Designing an antibody Fv against SpoVS

How does an antibody grip a surface that mixes long, charged side chains with small polar residues and a few hydrophobic spots? That was the problem posed by this site on stage V sporulation protein SpoVS, from the Terrabacteria group. Polar groups give up water when buried and need partners in return, while nonpolar groups need a close fit.

Target sequence, possibly one domain of the protein: MENKELQPWELKVSSKSQVNSLAGAIAKVYKQYGKAELITIGAGALNQATKAVARARGFTASSGHNLGIIPVYSQVVIEEEERTTLRLQVVDVKYI

Starting heavy and light chains: VH: EVQLVESGGGVVQPGRSLRLSCAASGFTFDNFGMHWVRQAPGKGLEWVAVIYFDDDMKYYADSVKGRFTISRDNSKSTLYLQMNNLRAEDTAVYYCARERNEDGGIIASGNGALGYWGQGTLVTVSS VL: QSVLTQPPSVSAAPGQKVTISCSGSSSLNDDSVVSWYQQLPGTAPKLLIYDDDDRESGIPDRFSGSKSGTSATLGITGLQTGDEADYYCGTYDDDSDYGVFGGGTKLTVL

Modelled complex:
Amino acid sequence: MENKELQPWELKVSSKSQVNSLAGAIAKVYKQYGKAELITIGAGALNQATKAVARARGFTASSGHNLGIIPVYSQVVIEEEERTTLRLQVVDVKYI
Amino acid sequence: EVQLVESGGGVVQPGRSLRLSCAASGFTFDNFGMHWVRQAPGKGLEWVAVIYFDDDMKYYADSVKGRFTISRDNSKSTLYLQMNNLRAEDTAVYYCARERNEDGGIIASGNGALGYWGQGTLVTVSS
Amino acid sequence: QSVLTQPPSVSAAPGQKVTISCSGSSSLNDDSVVSWYQQLPGTAPKLLIYDDDDRESGIPDRFSGSKSGTSATLGITGLQTGDEADYYCGTYDDDSDYGVFGGGTKLTVL
């Protein structure tokens, strides 16, 4: 439909995302907004996103957060084609 | 626009210490991973250290581990490199570099690349 | 530790094409990501290519990147005398907390 713009807590992930930098971004976004969401298309992006959340757990433990993910299917239109996405909703597991 | 300005270089004897600074402007400093990269005279680039957002997320090249400390003061938009027990092989131009990011720190594309570089500051270690 | 190998130098005439290789059996694999940097004489490095084959803003399309297996390539077509510089590949890998650079390639435009 519309809506190429990301919310401030949404992070686009690619198969080429650097895990440590993405993990830092996850931690910062989560601390700032109380949520983070990783948008992935394809296995490579999912791999990097999952690794980055695992790494971010080390960064957020000192702030009292224990991060986990809830995967959700979604759809986007890229270059006029529908693509299935997996969105990883970053949560603190102590509040679920 | 984005500016990175290094300072603190100079000539020192082996075994001494120096502290480099990198003053950043034109972007929200807190949102970016920051790097030090060095280049010995007539030689190639060598990654030295990186710090991601706060002082708990930092990494070093093996050649400097235990001797160099990277840090940042986000309230002053300044990156630091404390260099202890300097050796002749540490002689180089030291560059401050910021990770690439197209959307103000909410990014996963190109984030392993160094999109912006300072002019460098020369450190010479000689007796 | 990780090593990225580049030819020490390459040369070609203005208007021609050149390629610069970057290889590393332990430093590059299918999960590695390559960037390319240009360093003009007396200046700081400048990012050309990120994510293996994406051009940074303002970089003309005569610069291109590619990556396959343990090797990456920077291609430059329509060579100009202003392209005379040192060129570096750089990479990171997920299992390492820091990146590496290739040894650099000096391009001479004759």
């Amino acid at each position: 439909m519309e809506n190429k713009e990301l919310q401030p807590w949404e992070l686009k992930v690619s198969s080429k995302s650097q895990v440590n930098s993405l993990a830092g971004a996850i931690a910062k976004v989560y601390k700032q907004y109380g949520k983070a969401e990783l948008i992935t298309i394809g296995a490579g992006a999912l791999n990097q996103a999952t690794k980055a959340v695992a790494r971010a757990r080390g960064f957020t433990a000192s702030s009292g957060h224990n991060l986990g993910i809830i995967p959700v299917y979604s759809q986007v239109v890229i270059e006029e084609e529908e693509r299935t996405t997996l969105r990883l909703q970053v949560v603190d597991v102590k509040y679920i | 626009e984005v500016q990175l300005v290094e300072s603190g270089g100079g000539v020192v004897q082996p075994g001494r210490s120096l502290r480099l600074s990198c003053a950043a402007s034109g972007f929200t400093f807190d949102n970016f991973g920051m790097h030090w990269v060095r280049q010995a005279p007539g030689k190639g680039l060598e990654w030295v250290a990186v710090i991601y957002f706060d002082d708990d997320m930092k990494y070093y090249a093996d050649s400097v581990k235990g001797r160099f400390t990277i840090s940042r003061d986000n309230s002053k938009s300044t990156l630091y490199l404390q260099m202890n027990n300097l050796r002749a092989e540490d002689t180089a131009v030291y560059y401050c570099a910021r990770e690439r990011n197209e959307d103000g720190g909410i990014i996963a594309s190109g984030n392993g690349a160094l999109g912006y570089w300072g002019q460098g500051t020369l450190v010479t270690v000689s007796s | 530790q990780s090593v990225l190998t580049q030819p020490p130098s390459v040369s070609a005439a203005p208007g021609q094409k050149v390629t610069i290789s970057c290889s590393g059996s332990s430093s590059l694999n299918d999960d590695s990501v390559v960037s390319w940097y240009q360093q003009l004489p007396g200046t700081a490095p400048k990012l050309l290519i990120y994510d293996d084959d994406d051009r940074e803003s303002g970089i003309p399309d005569r610069f291109s990147g590619s990556k396959s297996g343990t090797s990456a390539t920077l291609g430059i077509t329509g060579l100009q005398t202003g392209d005379e510089a040192d060129y570096y590949c750089g990479t990171y890998d997920d299992d390492s907390d820091y990146g590496v650079f290739g040894g650099g390639t000096k391009l001479t435009v004759l």

Every structure and outcome here came from computation, and none was measured at the bench. Numbering runs sequentially along each chain, not by an antibody scheme. Binder residues are labelled heavy or light, and all others belong to the target. Each design was built on and compared with the template, meaning the best design up to that point.

1. Relative to the starting template, histidine in place of light Val33 made a poorer predicted binder. The histidine kept valine's contact with Lys16 and added a hydrogen bond to the Ser15 backbone. However, light Asp52 lost its salt bridge to Lys16 and heavy Tyr52 its hydrogen bond to Gln18. The larger ring may have disturbed its neighbours more than new contacts elsewhere could repay.

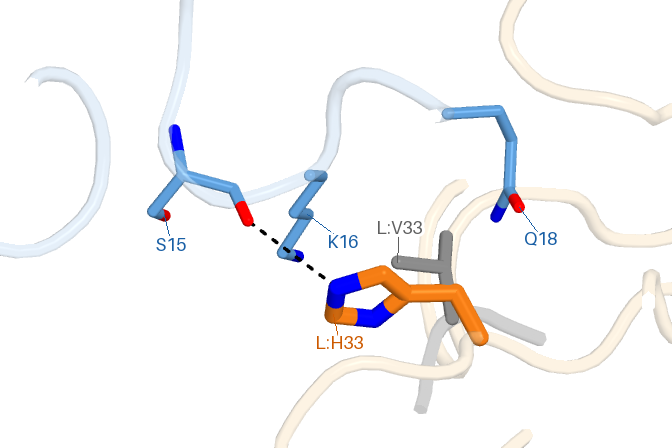
Histidine (orange) in place of light Val33 (gray), with target Ser15, Lys16 and Gln18 in blue. Each close-up shows one of several predicted models, with close polar atoms joined by dashes; some don't hold up in repeat predictions, and the text doesn't count them.

2. With alanine in place of light Asp94, the binder was expected to be about equivalent. The aspartate had touched Val19, hydrogen-bonded to Gln48 and paired with Lys51, whereas alanine only grazed Val19. Those polar contacts may have been worth little against water, or a new salt bridge from heavy Asp103 to Lys12 may have compensated.

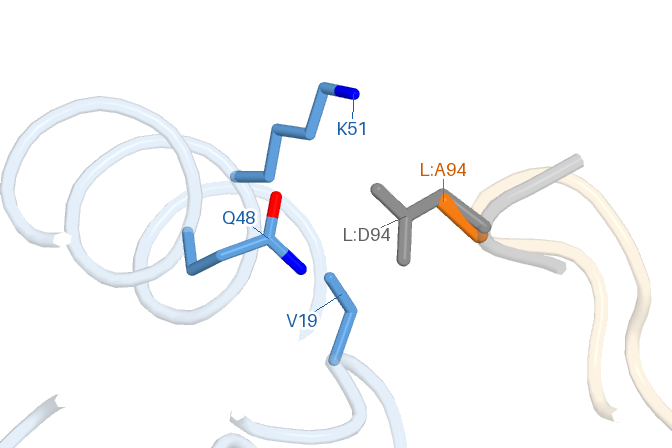
Alanine in place of light Asp94, with target Val19, Gln48 and Lys51.

3. Modelling glutamine in place of heavy Tyr52, with leucines in place of heavy Ala108 and Asn111, suggested poorer binding. Glutamine gave up the ring's hold on Gln18, Asn20 and Ser21. The leucines reached Leu11 and Ser21, but hydrogen bonds to the backbones of Lys12 and Gln18 disappeared. Trading those bonds for nonpolar contact plausibly hurt, though no single substitution could be blamed.

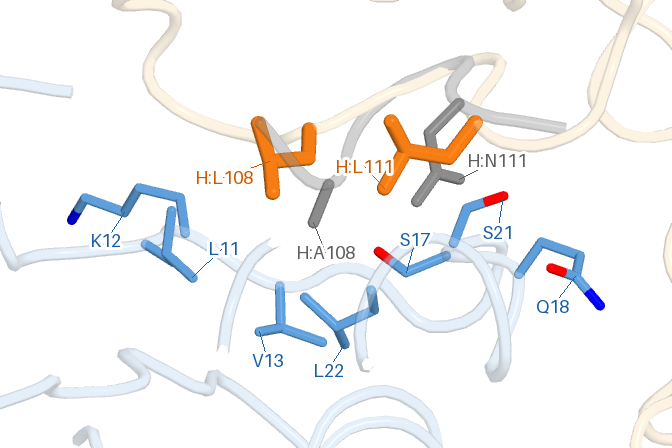
Leucines in place of heavy Asn111 and Ala108, with target residues including Leu11, Lys12, Gln18 and Ser21.

4. Leucine in place of heavy Tyr59, tryptophan in place of heavy Ala108 and glutamine in place of heavy Gly112 made a roughly equivalent predicted binder. In a shifted pose, leucine added target Phe59 to its Asn20 contact, tryptophan lay against Ser21 and Ala25, and glutamine engaged Gln18, Asn20 and Ser21. The backbone bond to Lys12 and some light-chain packing were lost, so gains and losses apparently cancelled.

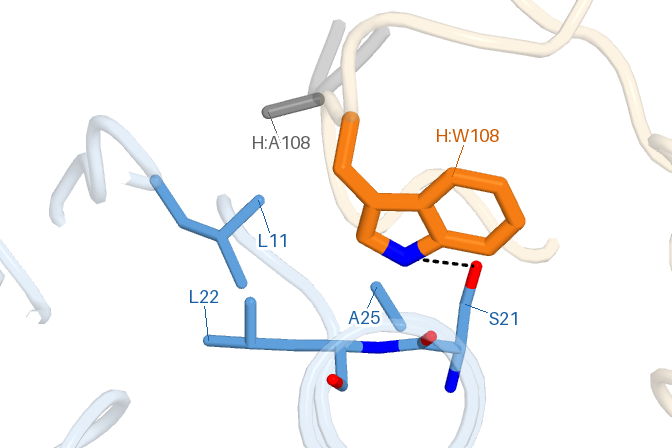
Tryptophan in place of heavy Ala108, with the old binder laid onto the new pose beside target Leu11, Ser21, Leu22 and Ala25.

5. With serine in place of heavy Tyr59, glutamate in place of light Val33 and threonine in place of light Tyr92, the binder was predicted to be inferior. Serine no longer reached Asn20, and glutamate touched Lys16 without forming a salt bridge. Threonine bonded to Gln18 but lost tyrosine's hydrogen bond to the Lys16 backbone. Shortening both aromatic residues probably left the surface less well covered.

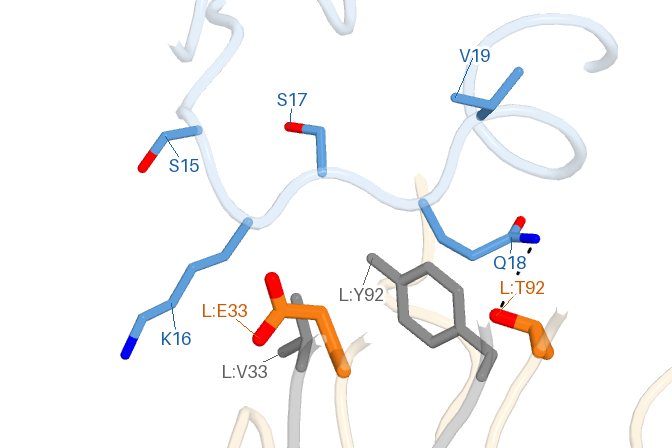
Threonine in place of light Tyr92 and glutamate in place of light Val33, along target Ser15 to Val19.

6. Modelling leucine in place of heavy Phe53, with tyrosines in place of heavy Gly112 and light Asp51, suggested much poorer binding. The complex could not be placed reliably, leaving no new contacts to read. In the template, the phenylalanine had covered Gly24 and Ala25, the glycine had sat near Gln18, and the aspartate had met Lys16.

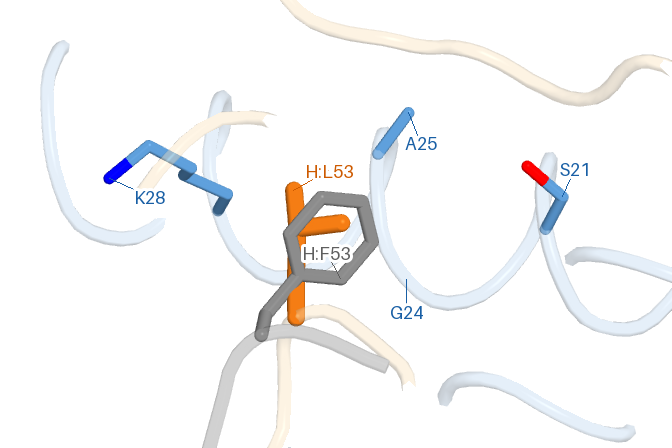
Leucine in place of heavy Phe53, laid onto the earlier pose beside target Ser21, Gly24, Ala25 and Lys28.

7. Tryptophan in place of heavy Met57, leucine in place of heavy Asn111 and alanine in place of light Asp51 made a poorer predicted binder. Tryptophan extended methionine's contact with Gly24 and Phe59 to Ala23, Ala27 and Ala56. But leucine again dropped the bond to the Gln18 backbone, and although alanine still met Lys16, light Asp52 lost its salt bridge there. The polar losses seemed to outweigh the extra packing.

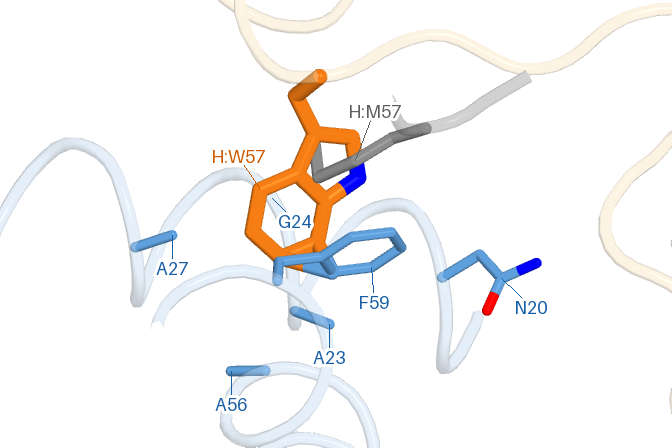
Tryptophan in place of heavy Met57, with target residues including Ala23, Gly24, Ala27, Ala56 and Phe59.

8. With leucine in place of heavy Tyr59, valine in place of heavy Asp103 and asparagine in place of heavy Ser109, the binder was predicted to be superior. Leucine again touched Asn20 and target Phe59. Valine settled on Ala25, where the aspartate had only brushed Leu6, and neither residue at heavy 109 made a steady contact. The pose shifted, bringing heavy Tyr52 onto Gly24 and Phe59 and heavy Asp56 into a hydrogen bond with Ser62. Better coverage of the helical face was a likely reason, and all three substitutions entered the template.

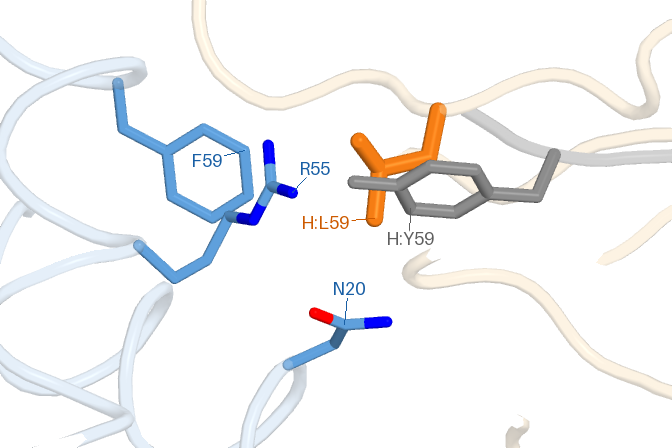
Leucine in place of heavy Tyr59, with target Asn20, Arg55 and Phe59.

9. Modelling methionine in place of heavy Tyr52, tryptophan in place of heavy Phe53 and tyrosine in place of heavy Gly112 suggested far poorer binding. No dependable arrangement emerged. The original rings had together covered Asn20, Ser21, Gly24, Lys28 and Phe59. As in design 6, heavy 53 and 112 changed together, so their effects could not be separated.

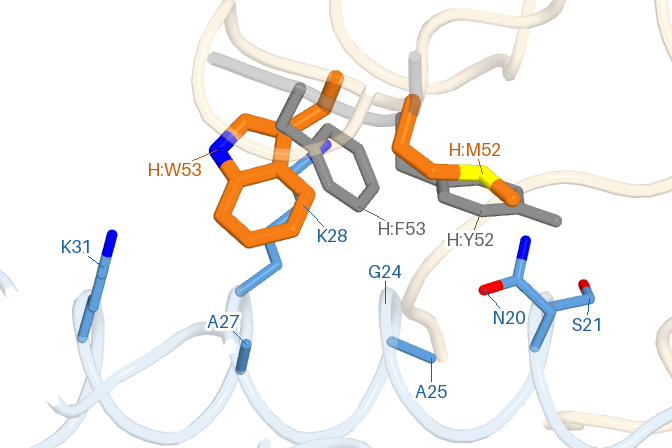
Methionine in place of heavy Tyr52 and tryptophan in place of heavy Phe53, with target residues including Asn20, Ser21, Gly24 and Lys28.

10. Relative to the template, serine in place of heavy Ile107 made a better predicted binder, and it was carried forward. Isoleucine had rested on Leu22, while serine only skimmed Lys12. The light chain also lost contacts with Lys16 and Arg55, so the contacts did not explain the gain. A small polar residue may have let heavy CDR3 settle more comfortably.

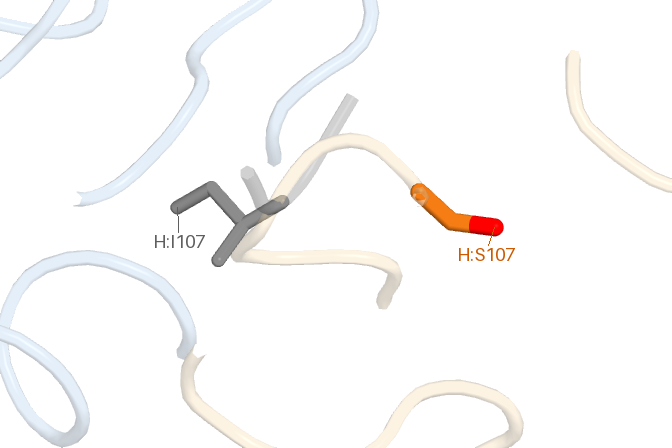
Serine in place of heavy Ile107, with the old binder laid onto the new pose and no target residue near enough to draw.

11. With glutamine in place of heavy Tyr52 as the only substitution, the binder was expected to be about equivalent. Glutamine kept contact with Ser21 and Gly24 but let go of Asn20 and Phe59, while light Asp94 gained a hydrogen bond to Gln48. The ring therefore looked dispensable in this template.

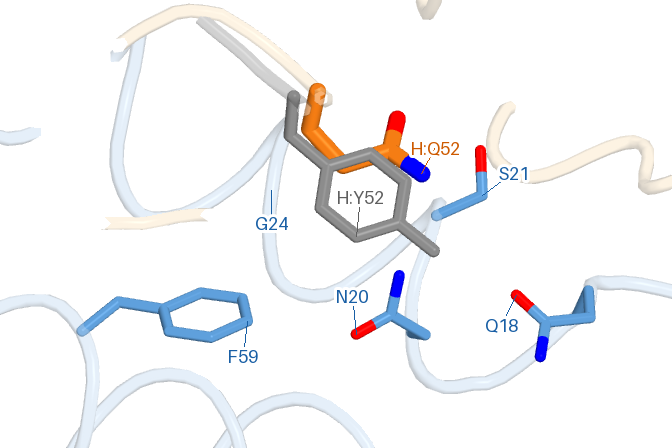
Glutamine in place of heavy Tyr52, with target Gln18, Asn20, Ser21, Gly24 and Phe59.

12. Modelling asparagine in place of light Asp51 suggested poorer binding. Both residues lay against Lys16, so the contacts showed no cause. Since the two are nearly the same shape, losing negative charge beside the lysine was a reasonable explanation, even without a direct salt bridge.

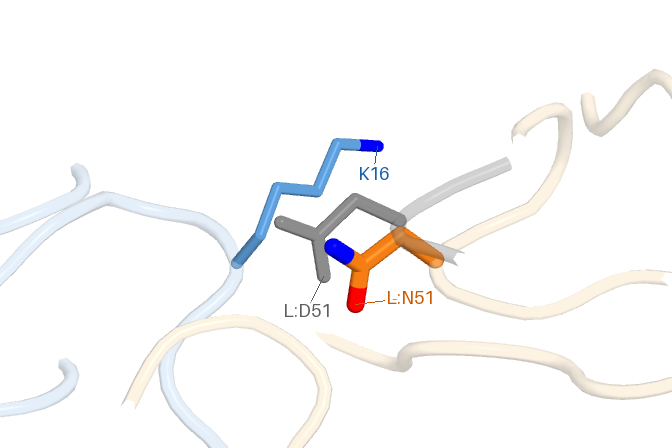
Asparagine in place of light Asp51, with target Lys16.

13. Threonine in place of heavy Asp56, valine in place of heavy Met57 and isoleucine in place of heavy Val103 made a far poorer predicted binder. Threonine lost the aspartate's salt bridge to Lys31 and hydrogen bonds to Ser62 and Ser63. Valine kept Gly24 and Phe59 but fell short of Ala27, Lys28 and Lys31, and isoleucine sat only loosely by Ala25 and Lys28. Polar anchoring and packing had thinned together.

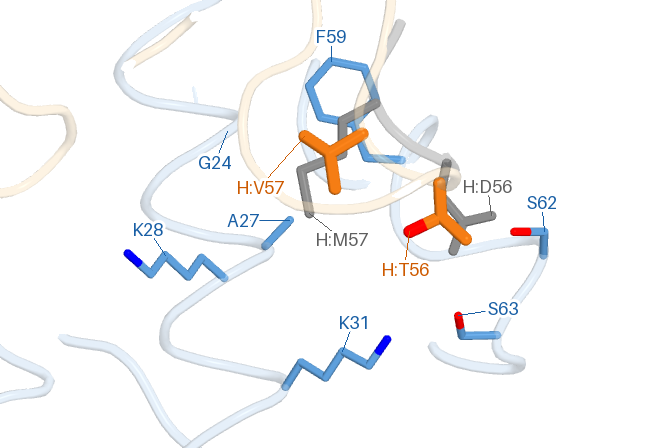
Valine in place of heavy Met57 and threonine in place of heavy Asp56, with target residues including Lys31, Phe59, Ser62 and Ser63.

14. With tyrosines in place of heavy Leu59 and Arg100, and proline in place of heavy Gly112, the binder was predicted to be about equivalent. The restored tyrosine touched target Phe59 instead of Asn20, heavy 100 still made no lasting contact, and proline leaned on Gln18. This hinted that the leucine alone had not driven the gain in design 8.

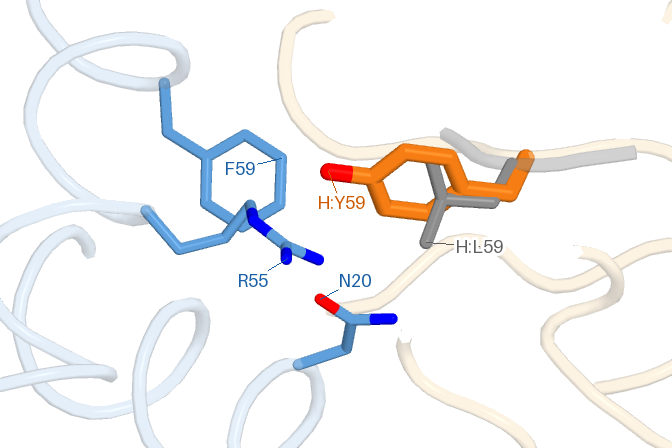
Tyrosine in place of heavy Leu59, with target Asn20, Arg55 and Phe59.

15. Modelling asparagine in place of heavy Met57, with leucines in place of heavy Gly110 and light Ser96, suggested essentially unchanged binding. Asparagine retained only Phe59 from methionine's broad patch. Heavy Leu110 kept the backbone bond to Gln18 and added contact with Ser21 and Leu22, perhaps making up the difference. Light 96 stayed off the target.

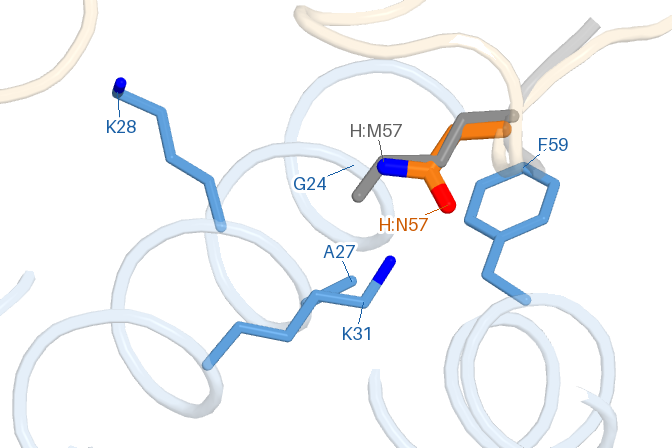
Asparagine in place of heavy Met57, with target Gly24, Ala27, Lys28, Lys31 and Phe59.

16. Tryptophan in place of light Tyr98 made a roughly equivalent predicted binder. Either ring only grazed Asn20, suggesting a peripheral position where extra bulk mattered little. A new salt bridge from light Asp53 to Lys16 brought no evident benefit.

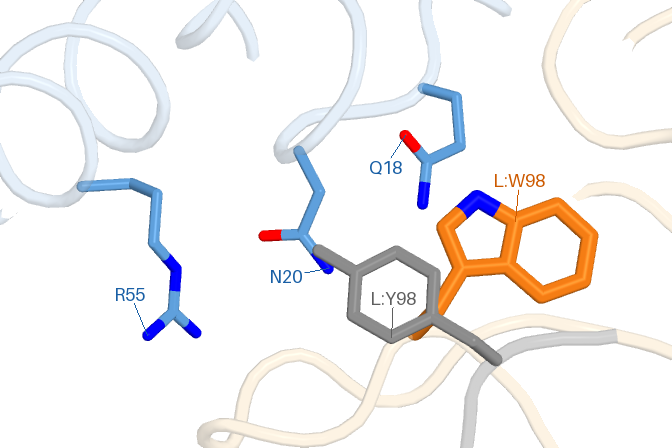
Tryptophan in place of light Tyr98, with target Gln18, Asn20 and Arg55.

17. With valine in place of heavy Met57, lysine in place of heavy Gly112 and glutamate in place of light Asp51, the binder was predicted to be far inferior. Its position was too uncertain to assign contacts. Valine shortened a well-packed side chain, lysine brought positive charge toward a lysine-rich site, and glutamate lengthened the acid beside Lys16. Any of these could have contributed.

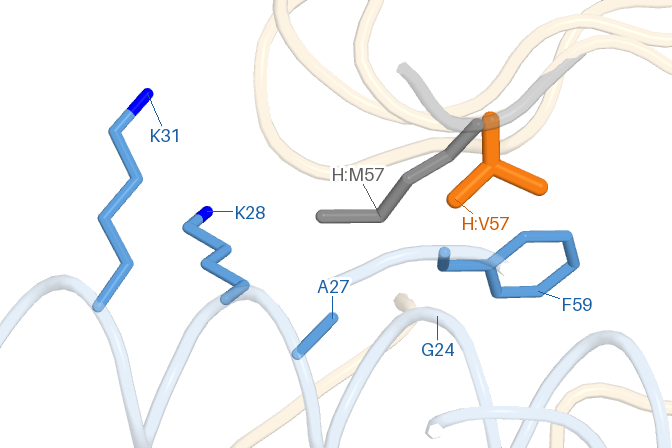
Valine in place of heavy Met57, with target Gly24, Ala27, Lys28, Lys31 and Phe59.

18. Modelling tyrosine in place of heavy Asp56, proline in place of heavy Ser107 and threonine in place of light Tyr92 suggested much poorer binding. Tyrosine lay on Phe59 but abandoned the bonds to Lys31, Ser62 and Ser63. Proline skimmed Lys12 as serine had, and threonine swapped packing against Gln18 for a hydrogen bond. As in design 13, losing the aspartate was a leading suspect, though it was never tested alone.

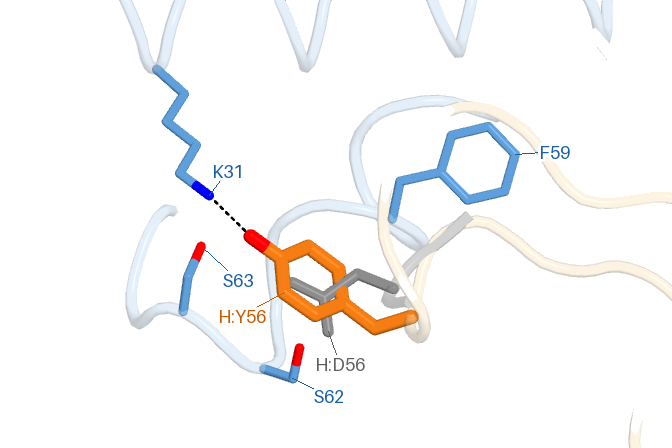
Tyrosine in place of heavy Asp56, with target Lys31, Phe59, Ser62 and Ser63.

The best overall was design 10, which carried heavy Leu59, Val103, Ser107 and Asn109 with an unchanged light chain. It was predicted to bind far better than the start, with moderate confidence in the modelled interface.

Final sequences: VH: EVQLVESGGGVVQPGRSLRLSCAASGFTFDNFGMHWVRQAPGKGLEWVAVIYFDDDMKLYADSVKGRFTISRDNSKSTLYLQMNNLRAEDTAVYYCARERNEVGGISANGNGALGYWGQGTLVTVSS VL: QSVLTQPPSVSAAPGQKVTISCSGSSSLNDDSVVSWYQQLPGTAPKLLIYDDDDRESGIPDRFSGSKSGTSATLGITGLQTGDEADYYCGTYDDDSDYGVFGGGTKLTVL

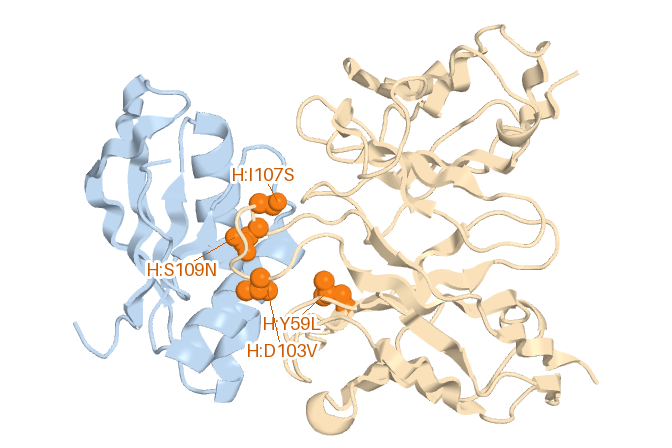
The final complex, with the target pale blue, the binder pale orange and side chains that differ from the start as orange spheres.

What the predictions favored was close packing over the target's helical face, flanked by acids at its lysines. Heavy Tyr52, Phe53, Met57 and Val103 covered the patch around Gly24, Ala25, Lys28 and Phe59, although glutamine was tolerated at heavy 52, and asparagine at heavy 57 alongside other substitutions. Heavy Asp54 and Asp56 paired with Lys31, with the latter also bonding to Ser62 and Ser63. Light Asp51 and Asp52 flanked Lys16, and light Tyr92 lay against Gln18. In heavy CDR3, Glu99 bonded to Ser21, Ile106 and Asn109 to Lys12, and Gly110 to the Gln18 backbone, while serine was preferred to isoleucine at 107.

The clearest things to avoid were neutralizing light Asp51 and, on evidence from combined substitutions, replacing heavy Asp56. Also suspect, though never isolated, were replacing heavy Phe53, leucine at heavy 111, valine at heavy 57, tyrosine or lysine at heavy 112, and threonine at light 92. Histidine at light 33 was disfavored on its own, a reminder that a new hydrogen bond did not guarantee better predicted binding.